Replacements in a minibinder against papaya DUF724 domain-containing protein 6-like

The target was DUF724 domain-containing protein 6-like from Carica papaya, possibly a single domain of it.

Target sequence: MKFKIGDEIEVSSREEGYLGSYYEGTVAMKISKTTCLVEYKNLIEDDGSGPLTEITAINEIRPKPPVIPFPTEDLSPGDKVDAFDNDGWWIGTICEKKGLGYVVHFHTTGETVTVPDTEKLRMHLDWIDEKWVSPKFGVRGWTN

Starting binder sequence: RRRRTPEERRQRRSARAFLAIYIRKLAEARERMAQRGEPSPDEYRHIRSLERQIALLIDDLRAD

The predicted pose of the binder on its target:
């Protein structure tokens, strides 16, 4: 897997508290064949000095997924989605429709939240063997 | 043993610089936690994150 400085990526950390999430960022620096420095889009340094940067294992990042039209009117209980919450995308399962949005359950945290705005939902895609795979629509040769 | 390229030398210098920065950050974070007496879950996560980042840098510097 090859990344360049400036590439838009997402971090899928296995660290406690972040399992099942994708946090947007860019490659700020290449440190070695297996590590890079990531600058996050939505996270801020603890002292407020600027965007959070972290030394990150390259096997925990993926390219920014393609933007795929997502007909939110067709979502049913049990459907897998990514929901934007706490400044990141979290893998969740649709529980029910509620008003103009949906109730979503996050298995990795045990939380259930109401997502009131469908702009905070996206199609869930896995990055496997350098291809985007949809649980609902199967393997596709999408590129970023 | 083959010689390191100029790029590899730059990367190692950067890794050493980050290591020094993060060791200082960890020491400061541990000192703040000791002064407060009872750390929060967020403070523990911060310490663990710094430790993980330091471990990644150390592993890099040990690899050829």
């Amino acid at each position: 897997m090859k990344f360049k400085i400036g590439d838009e990526i997402e971090v899928s950390s296995r660290e406690e508290g972040y399992l099942g999430s994708y946090y947007e960022g860019t490659v700020a620096m290449k440190i070695s064949k297996t590590t890079c420095l990531v600058e996050y889009k939505n996270l801020i340094e603890d002292d407020g000095s600027g965007p959070l940067t972290e030394i990150t294992a390259i096997n925990e990042i993926r390219p920014k997924p393609p933007v795929i039209p997502f007909p939110t009117e067709d979502l049913s209980p049990g459907d897998k989605v990514d929901a934007f919450d706490n400044d990141g995308w979290w893998i969740g399962t649709i529980c029910e429709k509620k008003g103009l949005g949906y109730v979503v359950h996050f298995h990795t945290t045990g939380e259930t939240v109401t997502v009131p705005d469908t702009e905070k939902l996206r199609m869930h895609l896995d990055w496997i063997d350098e291809k985007w795979v949809s649980p609902k629509f199967g393997v596709r040769g999408w590129t970023n | 043993r083959r010689r390191r390229t100029p790029e590899e030398r730059r990367q190692r210098r950067s890794a050493r610089a980050f290591l020094a920065i993060y060791i200082r950050k960890l020491a400061e974070a541990r000192e703040r936690m000791a002064q407060r007496g009872e750390p929060s879950p967020d403070e523990y996560r911060h310490i663990r994150s710094l430790e993980r980042q330091i471990a990644l840098l150390i592993d890099d510097l040990r690899a050829d």

All structures and binding outcomes here were computed predictions, with no experiment behind them.

The bottom line on p.Ser49Tyr was poorer predicted binding than the starting design, which remained the incumbent. Ser49, on the binder's second helix, had only grazed the target's Glu15 and Glu54. The mutant could not be placed reliably, and a bulky ring may have been too much for the space beside these acids.

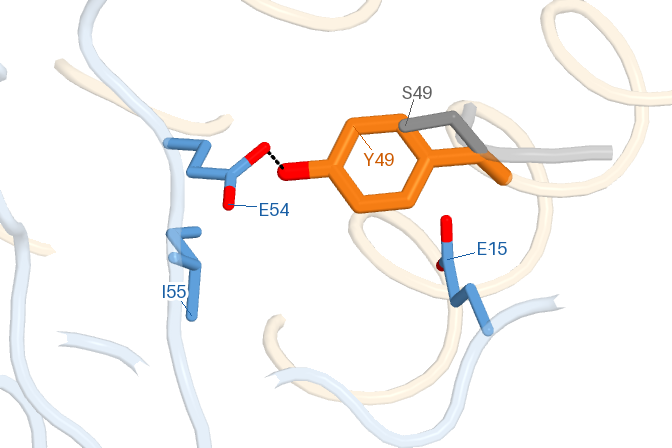
Binder replacement p.Ser49Tyr near target Glu15, Glu54 and Ile55, with the old side chain gray, the new one orange and target residues blue. The close-ups each come from a single predicted structure, whose polar contacts are dashed; the text counts only contacts that most of the models share.

With p.Arg52His included, the binder was expected to underperform the incumbent. Arg52, on the second helix, had formed salt bridges with the target's Glu15 and Glu60. Histidine is shorter and mostly uncharged, so it probably could not sustain them, although no dependable pose emerged to show this.

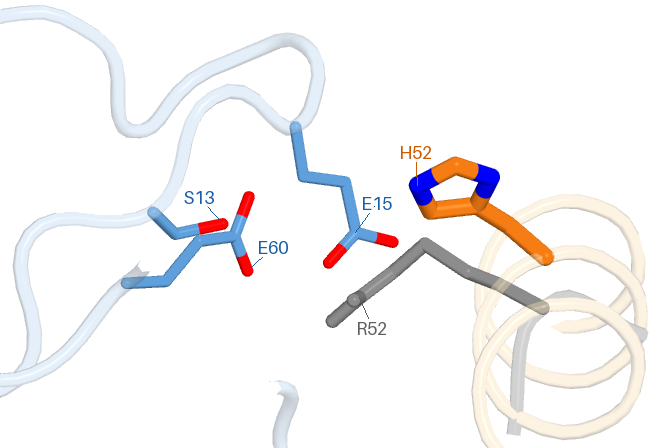
p.Arg52His, laid onto the earlier pose, with target Ser13, Glu15 and Glu60.

After p.Leu57Phe, the binder showed a loss in predicted affinity relative to the incumbent. Leu57, on the second helix, had rested against Ile31 and Ile55 in the target's strands. Phenylalanine kept the hydrophobic character but left the binding mode uncertain, suggesting that shape mattered here too.

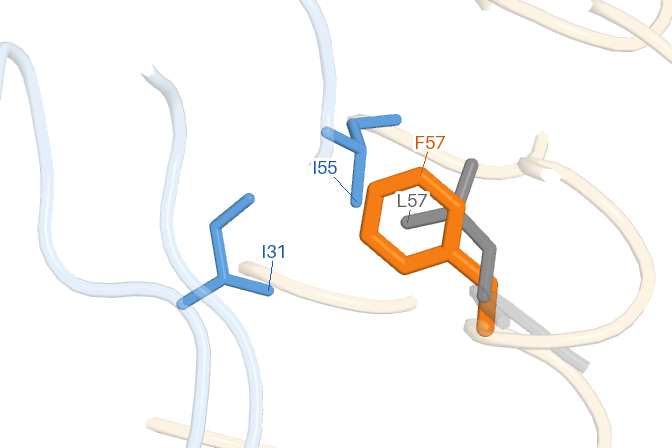
p.Leu57Phe beside target Ile31 and Ile55.

The p.Asp60Gln mutant showed poorer modelled binding. Near the end of the second helix, Asp60 had lain against the target's Ser32 and Thr35 and hydrogen-bonded to them. Glutamine can also form hydrogen bonds, but its extra length may have suited this close approach badly. Its own contacts could not be established.

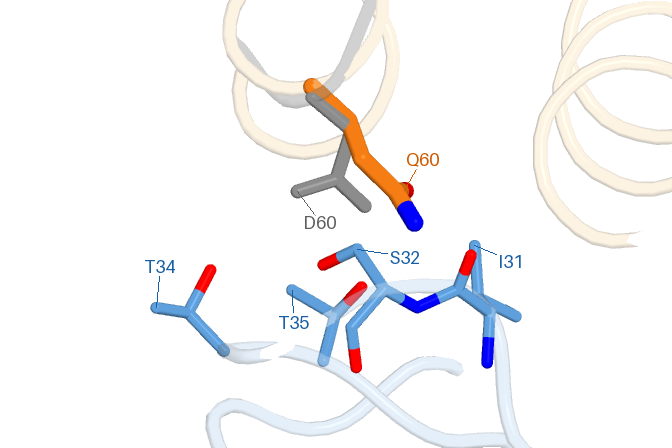
p.Asp60Gln, laid onto the earlier pose, with target Ile31, Ser32, Thr34 and Thr35.

Binding was computed for p.Gln53Glu, which hurt it. Gln53, on the second helix, had nestled against the target's Glu54 and Ile55 and hydrogen-bonded to the Ile55 backbone. Glutamate has nearly the same shape, but lacks the amide donor and would bring a negative charge next to Glu54. Either change could account for the result, and the mutant had no convincing pose.

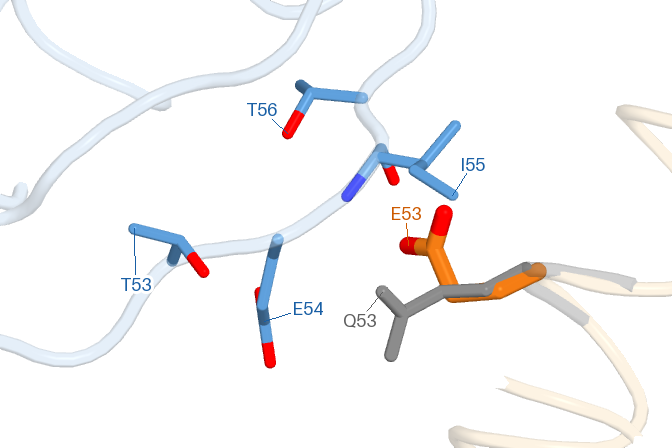
p.Gln53Glu, laid onto the earlier pose, with target Thr53, Glu54, Ile55 and Thr56.

For the p.Leu57Thr mutant, predicted binding to the target deteriorated, and its placement was unclear. A shorter, more polar side chain presumably covered the target's Ile31 and Ile55 less well than leucine had. Together with the phenylalanine result, this pointed to a preference for a medium-sized aliphatic residue.

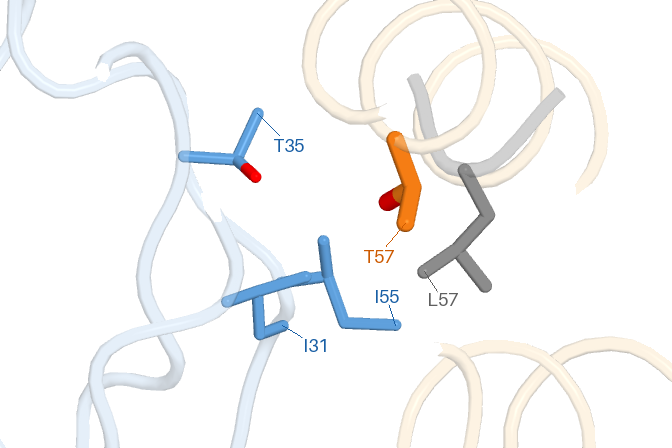
p.Leu57Thr, laid onto the earlier pose, with target Ile31, Thr35 and Ile55.

The bottom line on p.Phe18Leu was that predicted binding was about unaffected, and the starting design stayed the incumbent. Phe18, on the binder's first helix, had covered the target's Met29, Leu37 and Ile55. Leucine might have served this greasy patch similarly, but without a trustworthy pose the tie was weak evidence that the ring was dispensable.

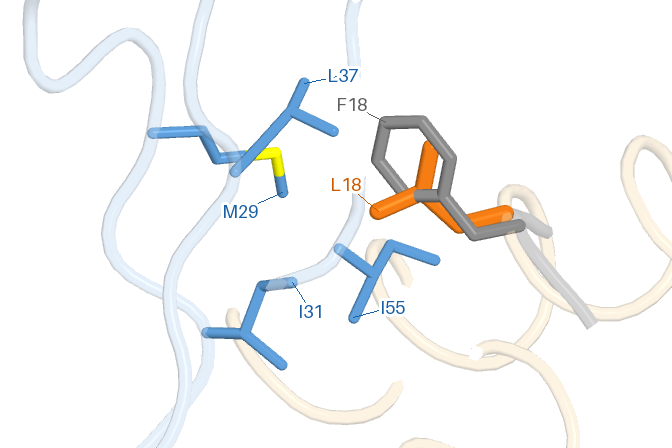
p.Phe18Leu near target Met29, Ile31, Leu37 and Ile55.

With p.Tyr22Trp included, the binder was predicted to outbind the incumbent by a wide margin, and this mutant took its place. Tyr22, on the first helix, had leaned on the target's Ile55, whereas tryptophan spread across Leu37, Glu54 and Ile55. Elsewhere, binder Lys25 gained a salt bridge to target Glu45, and binder Ser49 a hydrogen bond to target Glu15. The broader indole probably filled out the hydrophobic contact and helped seat both helices.

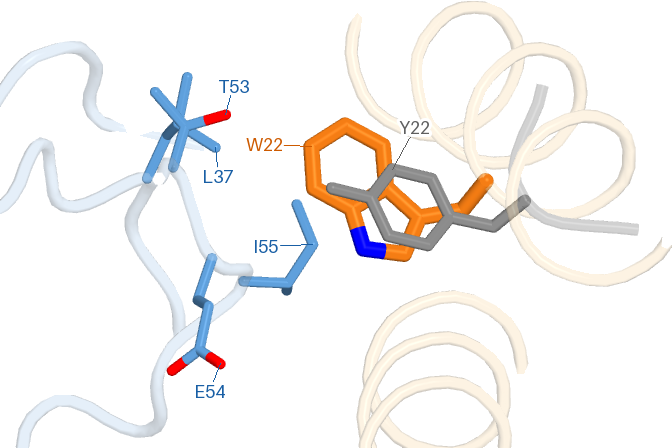
p.Tyr22Trp with target Leu37, Thr53, Glu54 and Ile55.

After p.Leu56Phe, the binder showed a large loss in computed affinity relative to the new incumbent. Leu56, on the second helix, had sat against the target's Ile55, Thr56 and Ala57. The mutant found no reliable pose, perhaps because a rigid ring could not fit so close to that strand.

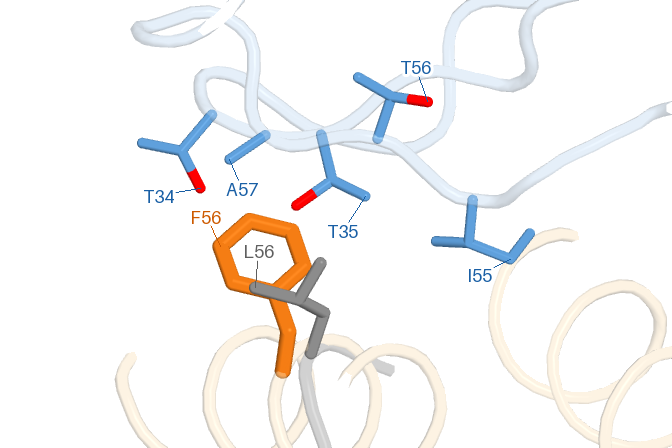
p.Leu56Phe, laid onto the earlier pose, with target Thr34, Thr35, Ile55, Thr56 and Ala57.

The mutant combining p.Trp22Phe and p.Arg52Tyr showed much poorer predicted binding. Trp22 had covered the target's Leu37, Glu54 and Ile55, while Arg52 had lain along target Glu15 in a salt bridge. The replacements shrank the aromatic surface and removed a positive charge, and the pose became uncertain. Both changes plausibly cost something, in keeping with earlier results at these positions, but their shares could not be separated.

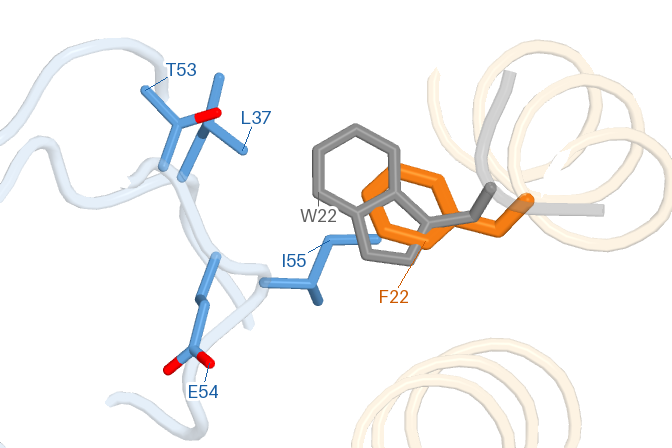
p.Trp22Phe with target Leu37, Thr53, Glu54 and Ile55.

Binding was modelled for p.Lys25Asn, which hurt it badly. Lys25, on the first helix, had reached Glu45 in a target loop. Asparagine has neither the length nor the charge for that salt bridge. No credible pose remained, which suggested that the pairing helped hold the binder in place.

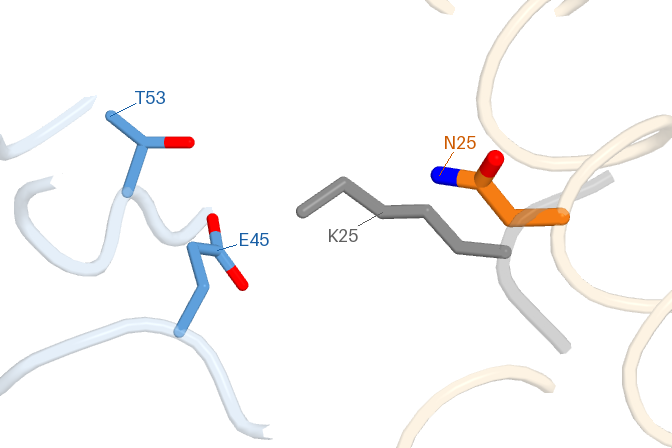
p.Lys25Asn near target Glu45 and Thr53.

For the mutant carrying p.Glu7Lys and p.Ser49Asp, predicted binding deteriorated sharply. Glu7, early in the first helix, had made no lasting contact with the target, while Ser49 had hydrogen-bonded to target Glu15. An aspartate facing that acid was the likelier cause, and like the earlier tyrosine it would have replaced a small neutral side chain. However, the pose was unresolved and neither replacement was tested alone.

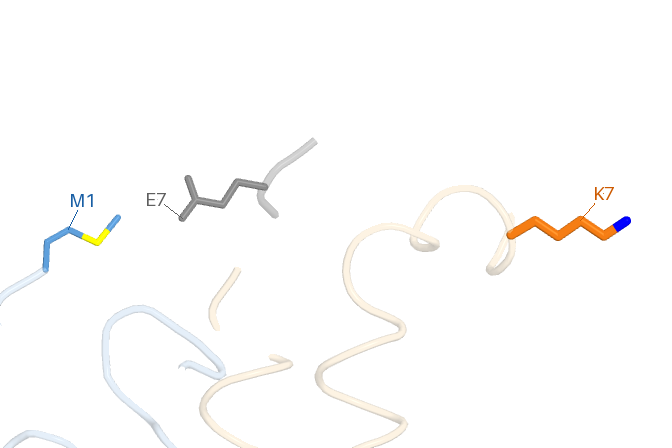
p.Glu7Lys, laid onto the earlier pose, with target Met1.

The bottom line on p.Ala15Phe was far poorer predicted binding. Ala15, on the first helix, had just brushed the target's Ile31, and phenylalanine pressed against both Ile31 and Ser32. The added contact did not explain the loss, though the ring may have disturbed how the helix lay on the target.

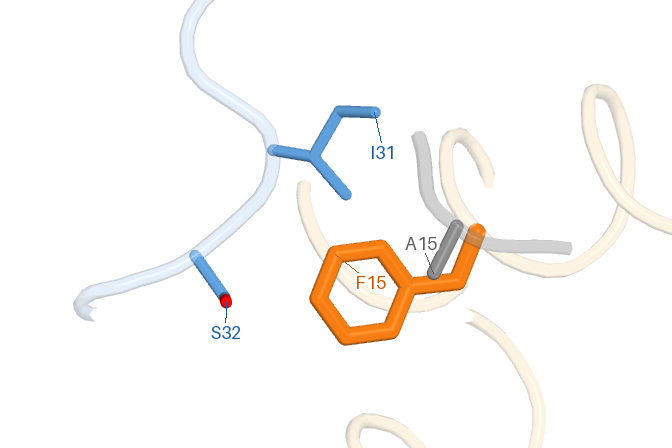
p.Ala15Phe beside target Ile31 and Ser32.

With p.Gln11Glu and p.Asp60Val included, the binder was expected to outbind the incumbent, and both were carried forward alongside Trp22. On the first helix, Gln11 had only skimmed the target's Ile31 and Ser32, whereas glutamate settled against them. On the second, valine gave up the hydrogen bonds of Asp60 to target Ser32 and Thr35 and simply rested on Ser32. Those bonds were thus dispensable in this combination, and compactness may have been what glutamine lacked at position 60. Neither replacement could be credited alone.

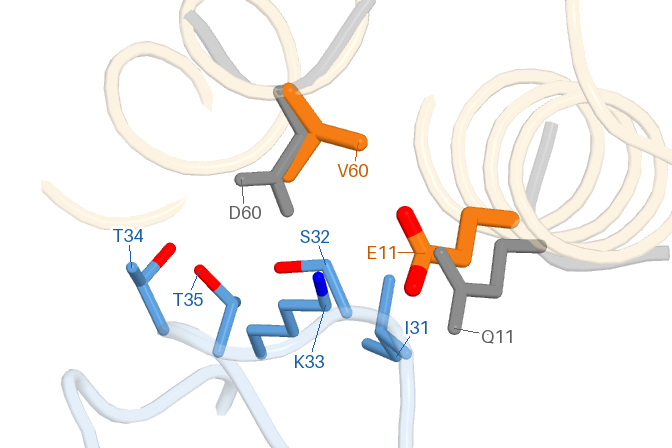
p.Asp60Val and p.Gln11Glu with target Ile31, Ser32, Lys33, Thr34 and Thr35.

After p.Glu11Arg, the binder showed a loss in predicted affinity, so Glu11 was kept. Arginine still touched the target's Ile31, but lost the contact with Ser32 and brought its positive charge close to target Lys30. Binder Val60 picked up contact with Ile31, which did not compensate. Repulsion from the lysine was a reasonable explanation, since neither glutamine nor glutamate would have suffered it.

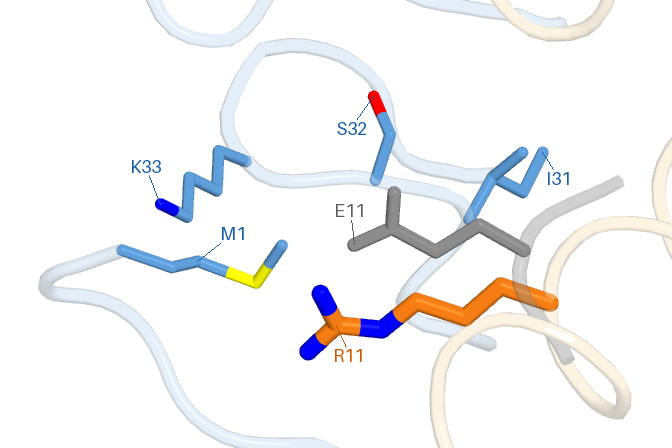
p.Glu11Arg with target Met1, Ile31, Ser32 and Lys33.

The p.His46Arg mutant showed better predicted binding and became the incumbent. His46, on the second helix, had hydrogen-bonded to Asp46 in a target loop. Arginine lay against that aspartate and formed salt bridges with both it and target Glu54, while binder Gln53 gained a hydrogen bond to Glu54. A long, positively charged side chain apparently suited the gap between these acids.

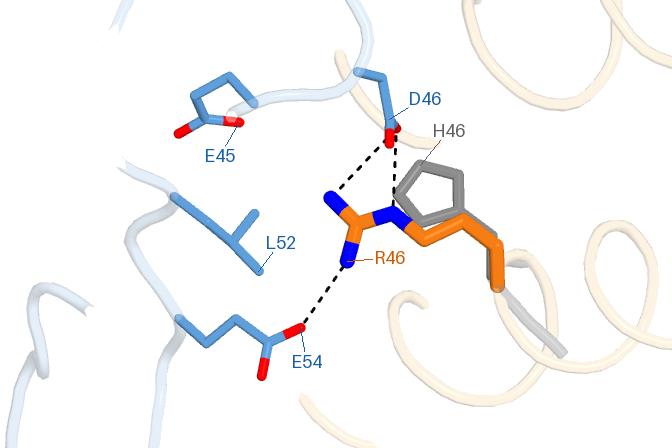
p.His46Arg with target Glu45, Asp46, Leu52 and Glu54.

This mutant was the best overall, carrying p.Gln11Glu, p.Tyr22Trp, p.His46Arg and p.Asp60Val. Its predicted binding was far better than that of the starting design, and its interface was modelled with confidence.

Final binder sequence: RRRRTPEERRERRSARAFLAIWIRKLAEARERMAQRGEPSPDEYRRIRSLERQIALLIDVLRAD

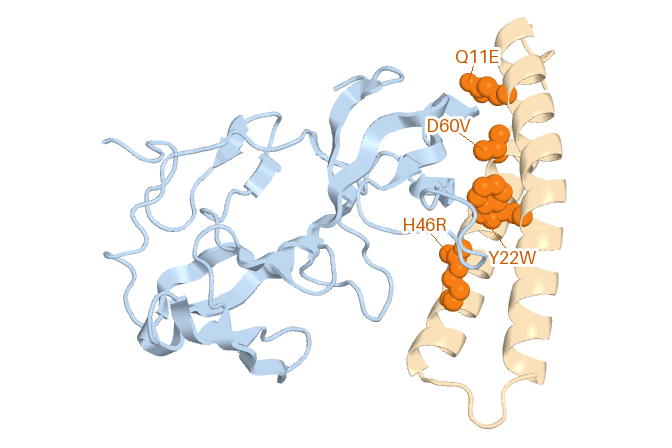
The final complex, with the target pale blue, the binder pale orange and side chains that differ from the start as orange spheres.

The predictions favored a closely fitted hydrophobic core over the target's Met29, Ile31, Leu37 and Ile55. On the binder, that meant tryptophan at 22, leucines at 56 and 57, and phenylalanine at 18, where leucine was an uncertain equal. Beside this core, they favored the neutral amide of Gln53, which bonded to target Glu54 and the Ile55 backbone.

Toward the target's acidic residues, the predictions favored long, positive binder side chains: Lys25 for Glu45, Arg46 for Asp46 and Glu54, and Arg52 for Glu15 and Glu60. Binder Arg32 and Arg48 also paired with target Asp46 and Glu16, respectively, but were never varied. The small hydroxyl side chain of binder Ser49 suited target Glu15, and near target Ile31 and Ser32 the preferred combination was Glu11 with a compact Val60.

The predictions argued against aromatic bulk at binder positions 15, 49, 56 and 57, threonine at 57, glutamine at 60, and loss of positive charge at 25 or 52. They also disfavored placing like charges together, as with arginine at 11 near target Lys30, an acid at 53 and, less certainly, an acid at 49.